Substitutions in a nanobody against a Lar family restriction alleviation protein

The target is a Lar family restriction alleviation protein, or one domain of it: MSDTKLKPCPFCGYNKLKIDRKRKREGYTGLDDIVYYDTYSVRCPKCFSRGGAVGGRVLSRISYDGELPEWATTADELQAKAARAWNRRANND

The starting binder is a nanobody: QVQLVESGGGLVQPGGSLRLSCAASGFDISKGLMTWVRQAPGKGPEWIATILPKGSTKYDDSTKGRFTISRDNAKNTLYLQMTSLKPEDTALYYCAKDFFFPMRPPGLLASYRGPGTQVTVSS

A model of the two together, with the target as the first chain:
């Protein structure tokens, strides 16, 4: 669970923000794992503003014997990046 | 710098055997998904076998029972032992780290791959 705190919406001040995921199946490994391309962004559900989208490859399994492929990331890392992208926008005012 | 260099290919008669090697440098082969892939002229890449960090193996059905993937962690080298070779096994064989098959377009992506070694099975 990400503990990155989301700043209130810079346009309307609402503070109960949402993190959206868009998922596409990109491919597979020879080990019966699905490779997804996930895109995360923060959204204000009140005024519908949206932070910068961040994307990356995520496996259906967390690791292969304690290692991730070099091209893979995690849902937690993508969520943290999306939160930072949102918070940078909130600071630009 | 990561490098993969294959060797051991050549001309062989049907029914023959070859052992391919893939010497790795710049990373520990026991910590990645190490894979053999082949590509014949005019065809897409074909997955052969993968060995996982703890040593378990998976094989494509078309070569299962004839080809064996293995590694020597002390030499940082991946192997493919091929037996009962057939003309349809003729291809460029290469090793790859952390591969997957994208769906669109079809193909292969990997963190690293070698240039390959040619295997030709012909009478």
């Amino acid at each position: 669970m990400s503990d990155t705190k989301l700043k209130p919406c810079p346009f309307c001040g609402y503070n109960k923000l949402k993190i959206d995921r868009k998922r596409k199946r990109e491919g597979y490994t020879g080990l019966d794992d699905i490779v997804y391309y996930d895109t995360y962004s923060v959204r204000c559900p009140k005024c519908f503003s949206r932070g910068g989208a961040v994307g990356g490859r995520v496996l259906s399994r967390i690791s292969y014997d304690g290692e991730l492929p070099e091209w893979a990331t995690t849902a937690d890392e993508l969520q943290a990046k999306a939160a930072r992208a949102w918070n940078r926008r909130a600071n630009n005012d | 710098q990561v490098q993969l260099v294959e060797s051991g290919g050549g001309l062989v008669q049907p029914g023959g055997s070859l052992r391919l090697s893939c010497a790795a440098s710049g990373f520990d082969i026991s910590k990645g998904l190490m894979t053999w892939v082949r590509q014949a002229p005019g065809k897409g890449p074909e997955w052969i076998a993968t060995i996982l960090p703890k040593g378990s193996t998976k094989y494509d059905d078309s070569t299962k029972g004839r080809f064996t993937i293995s590694r020597d962690n002390a030499k940082n080298t991946l192997y493919l032992q091929m037996t009962s070779l057939k003309p349809e096994d003729t291809a460029l064989y290469y090793c790859a780290k952390d591969f997957f098959f994208p769906m669109r377009p079809p193909g292969l992506l990997a963190s690293y791959r070698g240039p390959g070694t040619q295997v030709t099975v012909s009478s």

The site combines the target's strand residues Lys24 to Thr29, Asp32, Asp33, Val35 and Arg57 with its loop residues Gly30, Leu31, Tyr64 to Glu67 and Pro69 to Trp71. Numbering runs sequentially along each chain, without an antibody scheme.

All structures and binding outcomes here are computed predictions, and none was measured. Each variant is compared with the parent, the best design so far. Substitutions are always in the binder, whose binding loops are CDR1, CDR2 and CDR3.

Asp98 to Val changes CDR3 of the starting design, which has no reliable placement on the target. True or false: variant and parent are predicted to bind about equally?

Result: False; predicted binding is worse. The variant cannot be placed reliably either, so no contacts explain the decline.

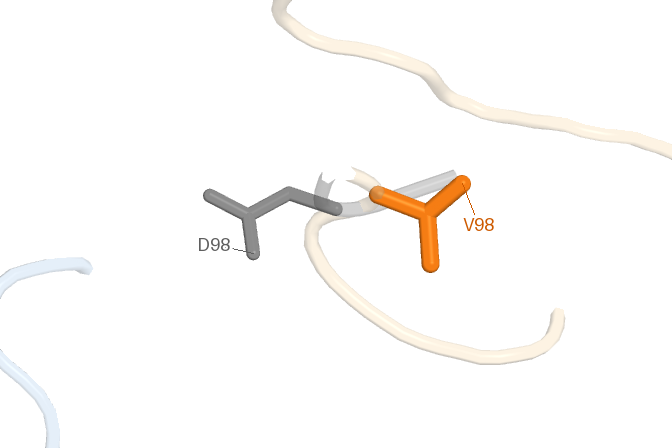
Asp98 to Val, with the old binder laid onto the new pose; old side chains are gray, new ones orange and target residues blue, though none is near enough to draw here. In every panel, a dashed line is a polar contact in that particular model; only those that persist from model to model count as bonds in the text.

Leu52 to Ser in CDR2 comes with Phe100 to Trp in CDR3, and neither old residue has dependable contacts. Does the pair tighten or loosen the modelled complex?

Result: It tightens the modelled complex greatly, and this variant becomes the parent. Trp100 lies against the target's Glu26, Gly27, Thr29, Val35, Arg57 and Trp71, while Ser52 only grazes target Leu31. The broad indole ring plausibly anchors the binder, but this variant cannot separate the two substitutions.

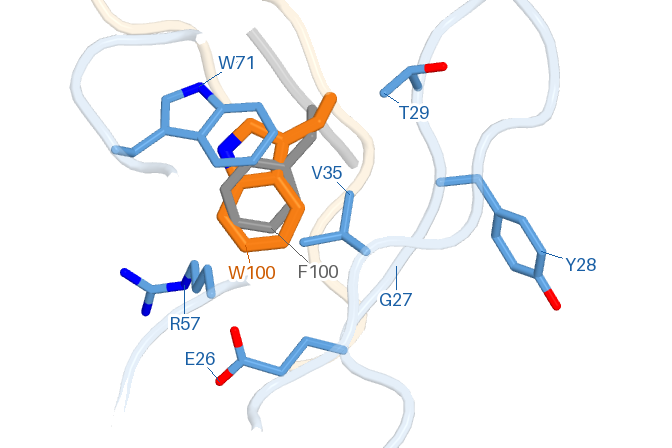
Phe100 to Trp, with target Glu26 to Thr29, Val35, Arg57 and Trp71.

Lys58 in CDR2 rests against target Leu31 and Asp32, forming a salt bridge with the latter. Would you expect Lys58 to Arg to make the binder stick better?

Result: No, predicted binding stays roughly where it was, and Lys58 remains. Arginine keeps the salt bridge and adds a hydrogen bond to the target's Gly30 backbone. Either positive side chain seems to serve.

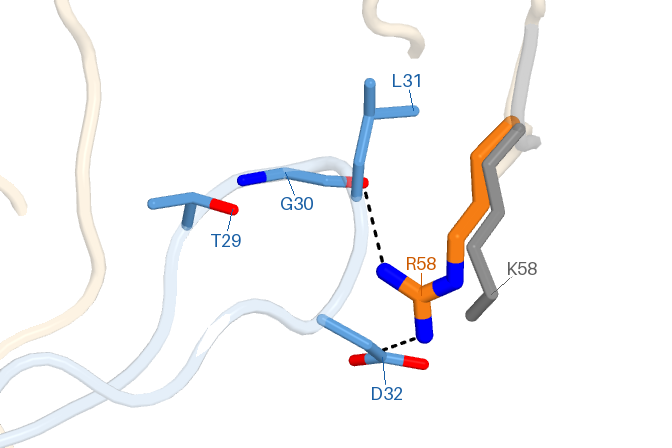
Lys58 to Arg, with target Thr29 to Asp32.

Binder Asp98 now sits against target Pro69 and makes a backbone hydrogen bond to target Trp71. Does Asp98 to Ile bring stronger predicted binding?

Result: No, predicted binding weakens sharply, and the binder loses its settled position. A bulky, branched side chain may not fit here.

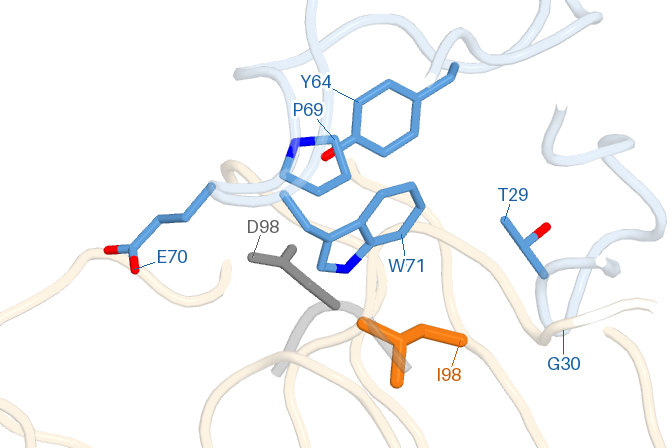
Asp98 to Ile, laid onto the parent's pose, with target Tyr64 and Pro69 to Trp71.

Trp100 to Tyr is paired with Arg104 to Lys in CDR3. Trp100 covers the patch around target Val35, Arg57 and Trp71, while Arg104 has no consistent partner. True or false: predicted binding stays about equal?

Result: True, the two are predicted to bind about equally, and the parent stays. Tyr100 contacts target Val35 and Trp71 and hydrogen bonds to Arg57, while Lys104 brushes target Glu26. The new bond may offset the smaller ring, at least in this pairing.

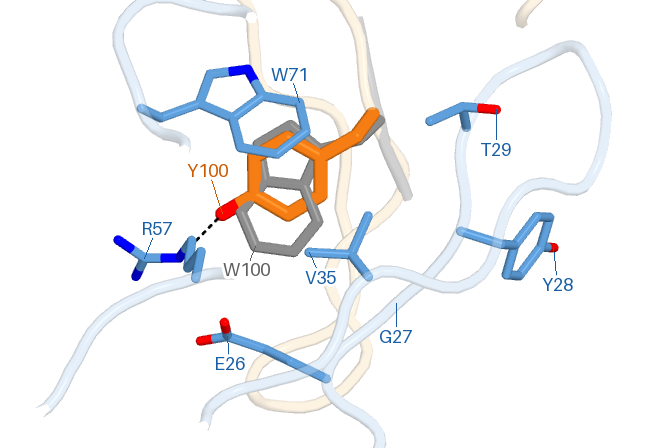
Trp100 to Tyr, with target Glu26 to Thr29, Val35, Arg57 and Trp71.

Binder Gly32, in CDR1, only skims target Tyr64. In the model, does Gly32 to Trp tighten or loosen the complex?

Result: It loosens the modelled complex. Trp32 reaches target Glu70, but binder Pro53 loses its packing against target Gly66, as does binder Phe101 against target Thr29. The added bulk probably shifts the neighbouring loops.

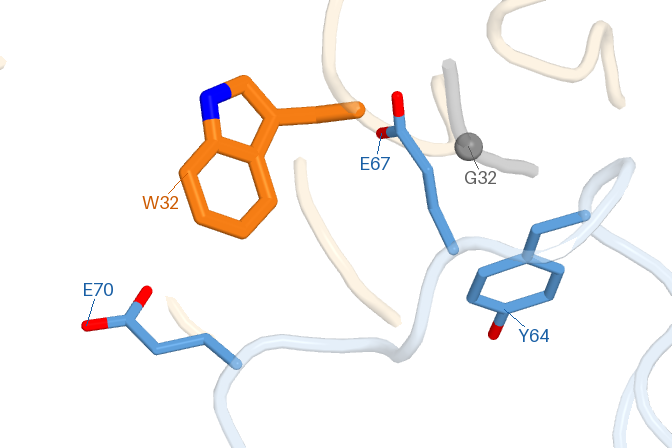
Gly32 to Trp, with target Tyr64, Glu67 and Glu70.

Binder Lys31, in CDR1, lies against target Glu67, their backbones hydrogen bonded, and Pro53 in CDR2 rests on target Gly66. In your view, will Lys31 to Asn with Pro53 to Gln improve predicted binding?

Result: No, predicted binding hardly moves, and neither is kept. Gln53 meets target Tyr64 and hydrogen bonds to the backbone of Asp65, Gly66 and Glu67, while Asn31 loses the backbone bond. A gain and a loss may cancel.

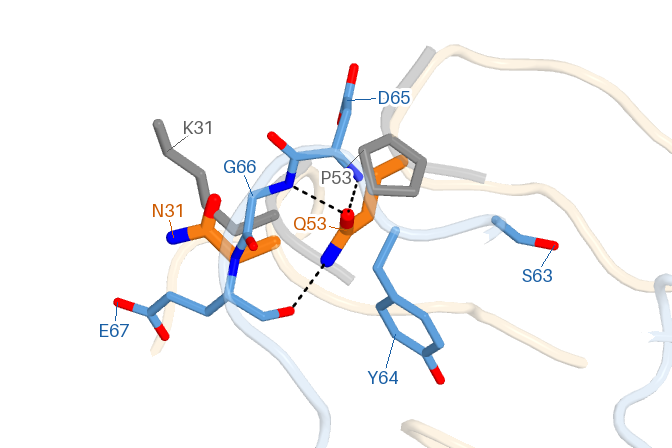
Pro53 to Gln and Lys31 to Asn, with target Ser63 to Glu67.

Pro53 to Ser alone replaces the ring resting on target Gly66. Does it bring stronger predicted binding than the parent's?

Result: Yes, stronger binding is predicted, and this variant becomes the parent. Ser53 hydrogen bonds to both the backbone and side chain of target Asp65, suggesting that a small hydrogen bond donor suits this acidic loop. Binder Asp98 also gains a bond to the backbone of target Glu70, although their negative charges come close.

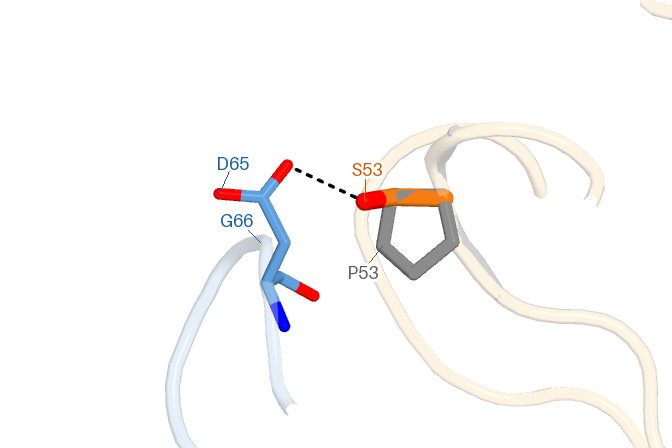
Pro53 to Ser, with target Asp65 and Gly66.

Trp100 to Ser replaces the side chain lying against target Glu26, Gly27, Val35, Arg57 and Trp71. True or false: variant and parent bind about equally in the model?

Result: False; predicted binding is far worse, with no dependable placement. Serine cannot cover the surface that tryptophan or tyrosine does, which supports an aromatic anchor at this position.

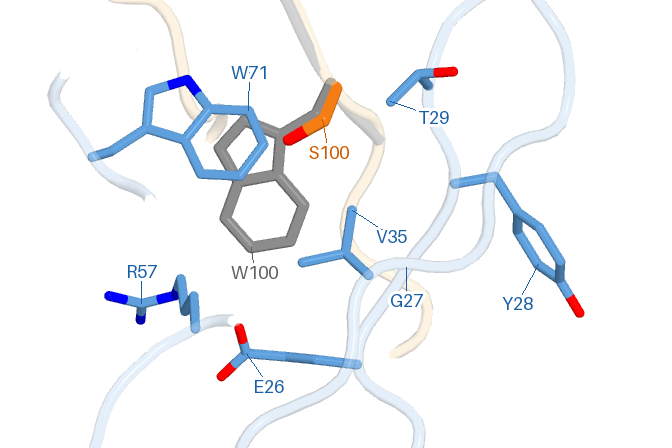
Trp100 to Ser, with target Glu26 to Thr29, Val35, Arg57 and Trp71.

Binder Asp98 touches target Pro69 and hydrogen bonds with Glu70 and Trp71, close to the negative charge of Glu70. Does Asp98 to Met tighten or loosen the modelled complex?

Result: It loosens the modelled complex greatly, leaving no reliable pose. Any relief from charge repulsion seems outweighed, perhaps because the longer side chain lacks room.

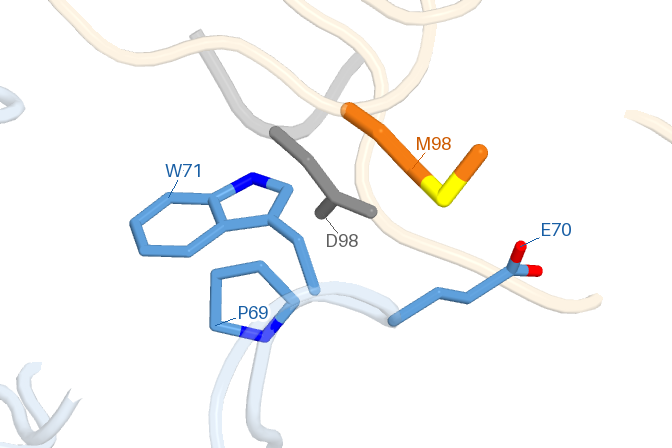
Asp98 to Met, with target Pro69, Glu70 and Trp71.

Binder Thr57, in CDR2, makes only glancing contact with target Leu31. Would you expect Thr57 to Val to make the binder stick better?

Result: No, predicted binding is much the same, so Thr57 stays. The similarly sized valine makes the same faint contact, suggesting that the hydroxyl matters little.

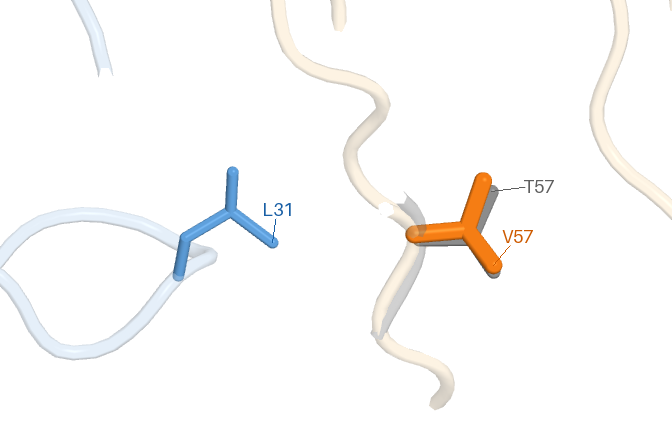
Thr57 to Val, with target Leu31.

Phe101 in CDR3 presses against target Tyr28 and Thr29, and its backbone hydrogen bonds to that of Tyr28. Does Phe101 to Glu strengthen predicted binding?

Result: No, predicted binding becomes far weaker. Glu101 keeps the backbone bond but loses the packing, so the ring's contact with the strand appears to matter in its own right.

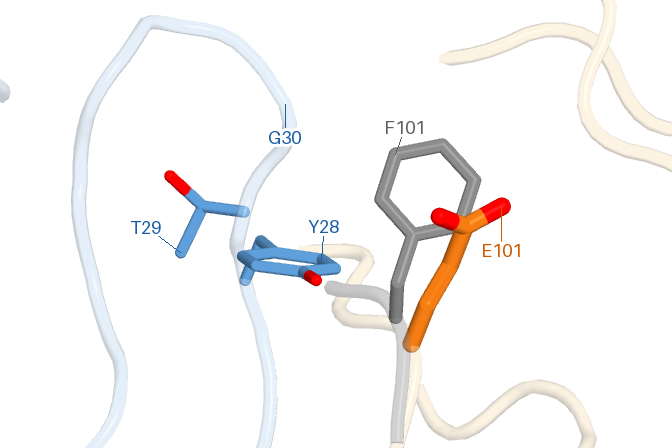
Phe101 to Glu, with target Tyr28, Thr29 and Gly30.

Leu33 to Glu changes a CDR1 residue that contacts target Thr29, Leu31 and Tyr64. True or false: the variant is predicted to bind about as well as the parent?

Result: False; it is predicted to bind better and becomes the parent. Of those contacts, Glu33 keeps only Tyr64, and it sits near the like charge of target Asp33. The contacts do not explain this gain.

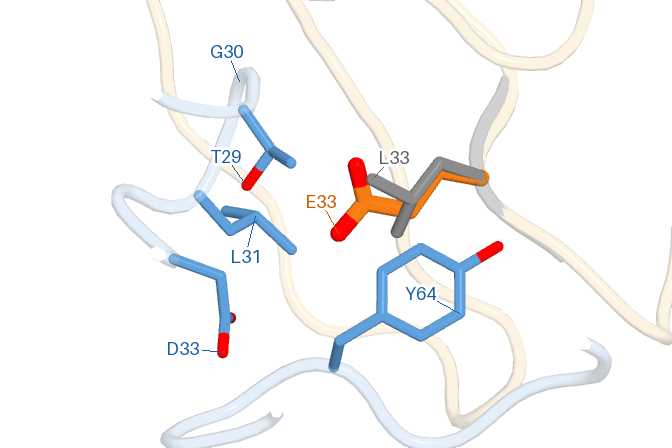
Leu33 to Glu, with target Thr29 to Leu31, Asp33 and Tyr64.

Binder Lys58 still meets target Leu31 and Asp32, while Phe99 in CDR3 lightly touches target Thr29, Gly30 and Trp71. Do Lys58 to Arg and Phe99 to Tyr together tighten or loosen the modelled complex?

Result: They loosen it in the model. Arg58 keeps the salt bridge and bonds to the target's Gly30 backbone, while Tyr99 no longer reaches target Trp71. Binder Ser52, Asp98 and Met103 gain contacts, but Arg104 loses a hydrogen bond that the parent makes to the target's Arg25 backbone. This variant alone cannot assign the blame.

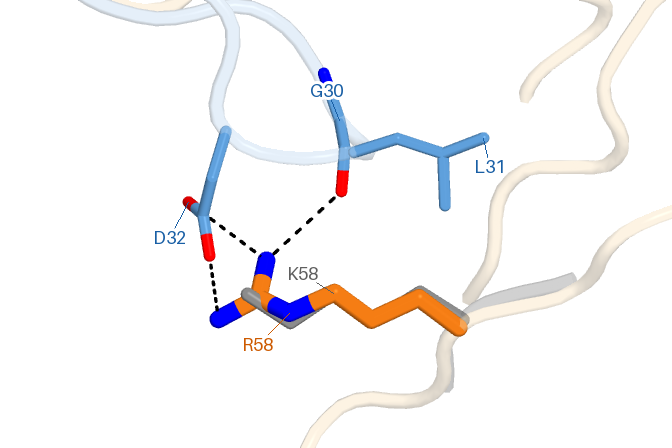
Lys58 to Arg, with target Gly30, Leu31 and Asp32.

Now take Lys58 to Arg alone in this parent, again at the salt bridge with target Asp32. Do you think predicted binding improves?

Result: No, predicted binding stays about level, and Lys58 is retained. Arg58 keeps the lysine's contacts and adds the bond to target Gly30. Binder Ser52 gains a hydrogen bond to target Asp65 as Ser53 loses one, and Arg104 loses its bond to target Arg25. These exchanges apparently balance.

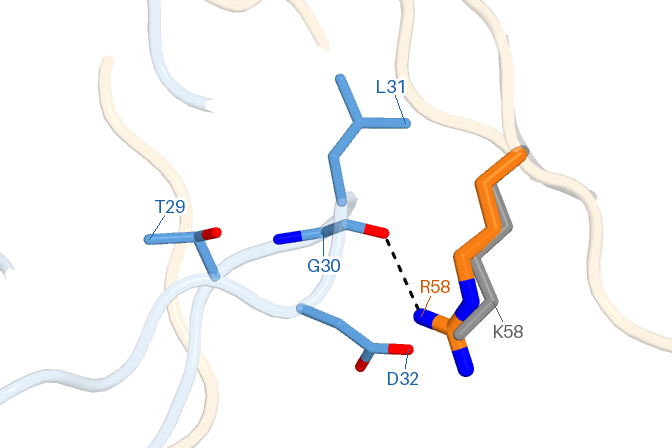
Lys58 to Arg, with target Thr29 to Asp32.

Phe99 to Tyr alone adds a hydroxyl to the ring that brushes target Thr29, Gry30 and Trp71. Does stronger predicted binding follow?

Result: No, predicted binding weakens, pointing to Tyr99 as the cause of the pair's decline. The light touch on target Trp71 disappears, while binder Asp98 gains a bond to target Tyr64. The binder's Arg104 bond goes too, but Arg58 alone lost it without a net penalty. The hydroxyl may simply fit poorly.

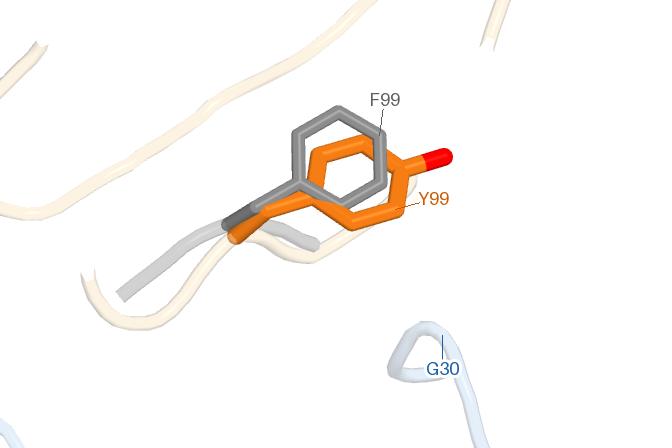
Phe99 to Tyr, with target Gly30.

Asp98 to Ala changes the residue that touches target Pro69 and hydrogen bonds with Glu70 and Trp71. True or false: predicted binding is about equal to the parent's?

Result: True, about equal in the model, so Asp98 stays. Ala98 keeps the Pro69 contact and the backbone bond to Trp71 but loses the bond to Glu70. Binder Ser111 replaces Tyr112 against target Glu70, and binder Arg104 again loses its bond. Since valine, isoleucine and methionine all fare worse, albeit in earlier parents, size and shape probably matter more here than charge.

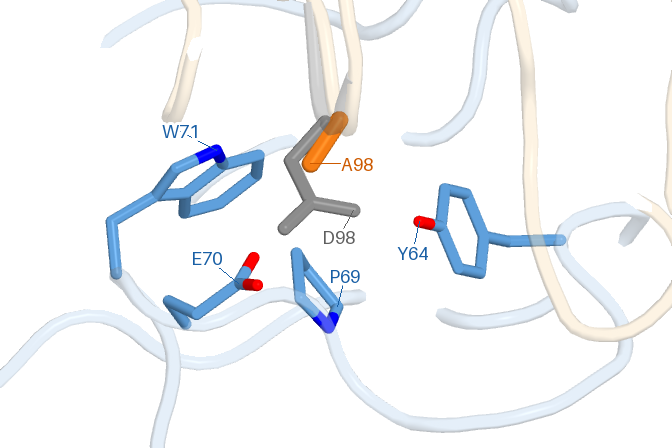
Asp98 to Ala, with target Tyr64 and Pro69 to Trp71.

Binder Glu33 lies against target Tyr64 and near the negative target Asp33. Does Glu33 to Ile tighten or loosen the modelled complex?

Result: It loosens the modelled complex greatly. Ile33 contacts target Leu31 and Tyr64, and binder Ser52 gains a bond to target Asp65, but Phe101 loses its packing against target Thr29 and Arg104 its bond to target Arg25. Both leucine and isoleucine trail glutamate, so this position may prefer a polar side chain, and isoleucine's branching may also disturb CDR3.

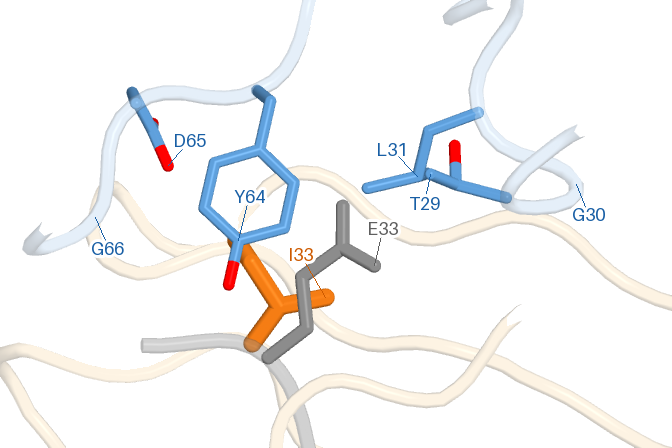
Glu33 to Ile, with target Thr29 to Leu31 and Tyr64 to Gly66.

The best design overall carries Leu33 to Glu, Leu52 to Ser, Pro53 to Ser and Phe100 to Trp. It is predicted to bind far better than the start, with moderate confidence in the modelled interface.

Its sequence is: QVQLVESGGGLVQPGGSLRLSCAASGFDISKGEMTWVRQAPGKGPEWIATISSKGSTKYDDSTKGRFTISRDNAKNTLYLQMTSLKPEDTALYYCAKDFWFPMRPPGLLASYRGPGTQVTVSS

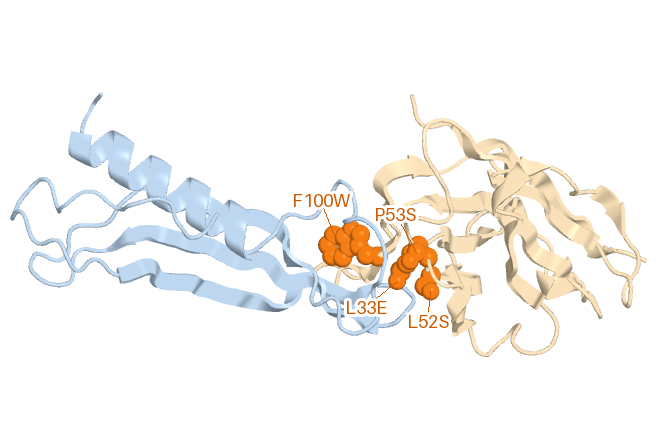
The final complex, with the target pale blue, the binder pale orange and side chains that differ from the start as orange spheres.

Against this target, the predictions favor a CDR3 that lays aromatic side chains along the strand from Glu26 to Thr29. Binder position 100 calls for a large ring against target Val35, Arg57 and Trp71, either tryptophan or perhaps tyrosine, and Phe101 covers target Tyr28 and Thr29. Backbone hydrogen bonds from binder Phe101 and Met103 join the same strand.

Around that core, the predictions favor a small donor such as serine at binder position 53 facing target Asp65, glutamate at 33 beside target Tyr64, and a compact aspartate or alanine at 98. Lysine and arginine serve equally at 58, opposite target Asp32. The modelled results advise against larger hydrophobic residues at 98, tryptophan at 32, tyrosine at 99, isoleucine at 33, and trading the rings at 100 or 101 for small or acidic side chains.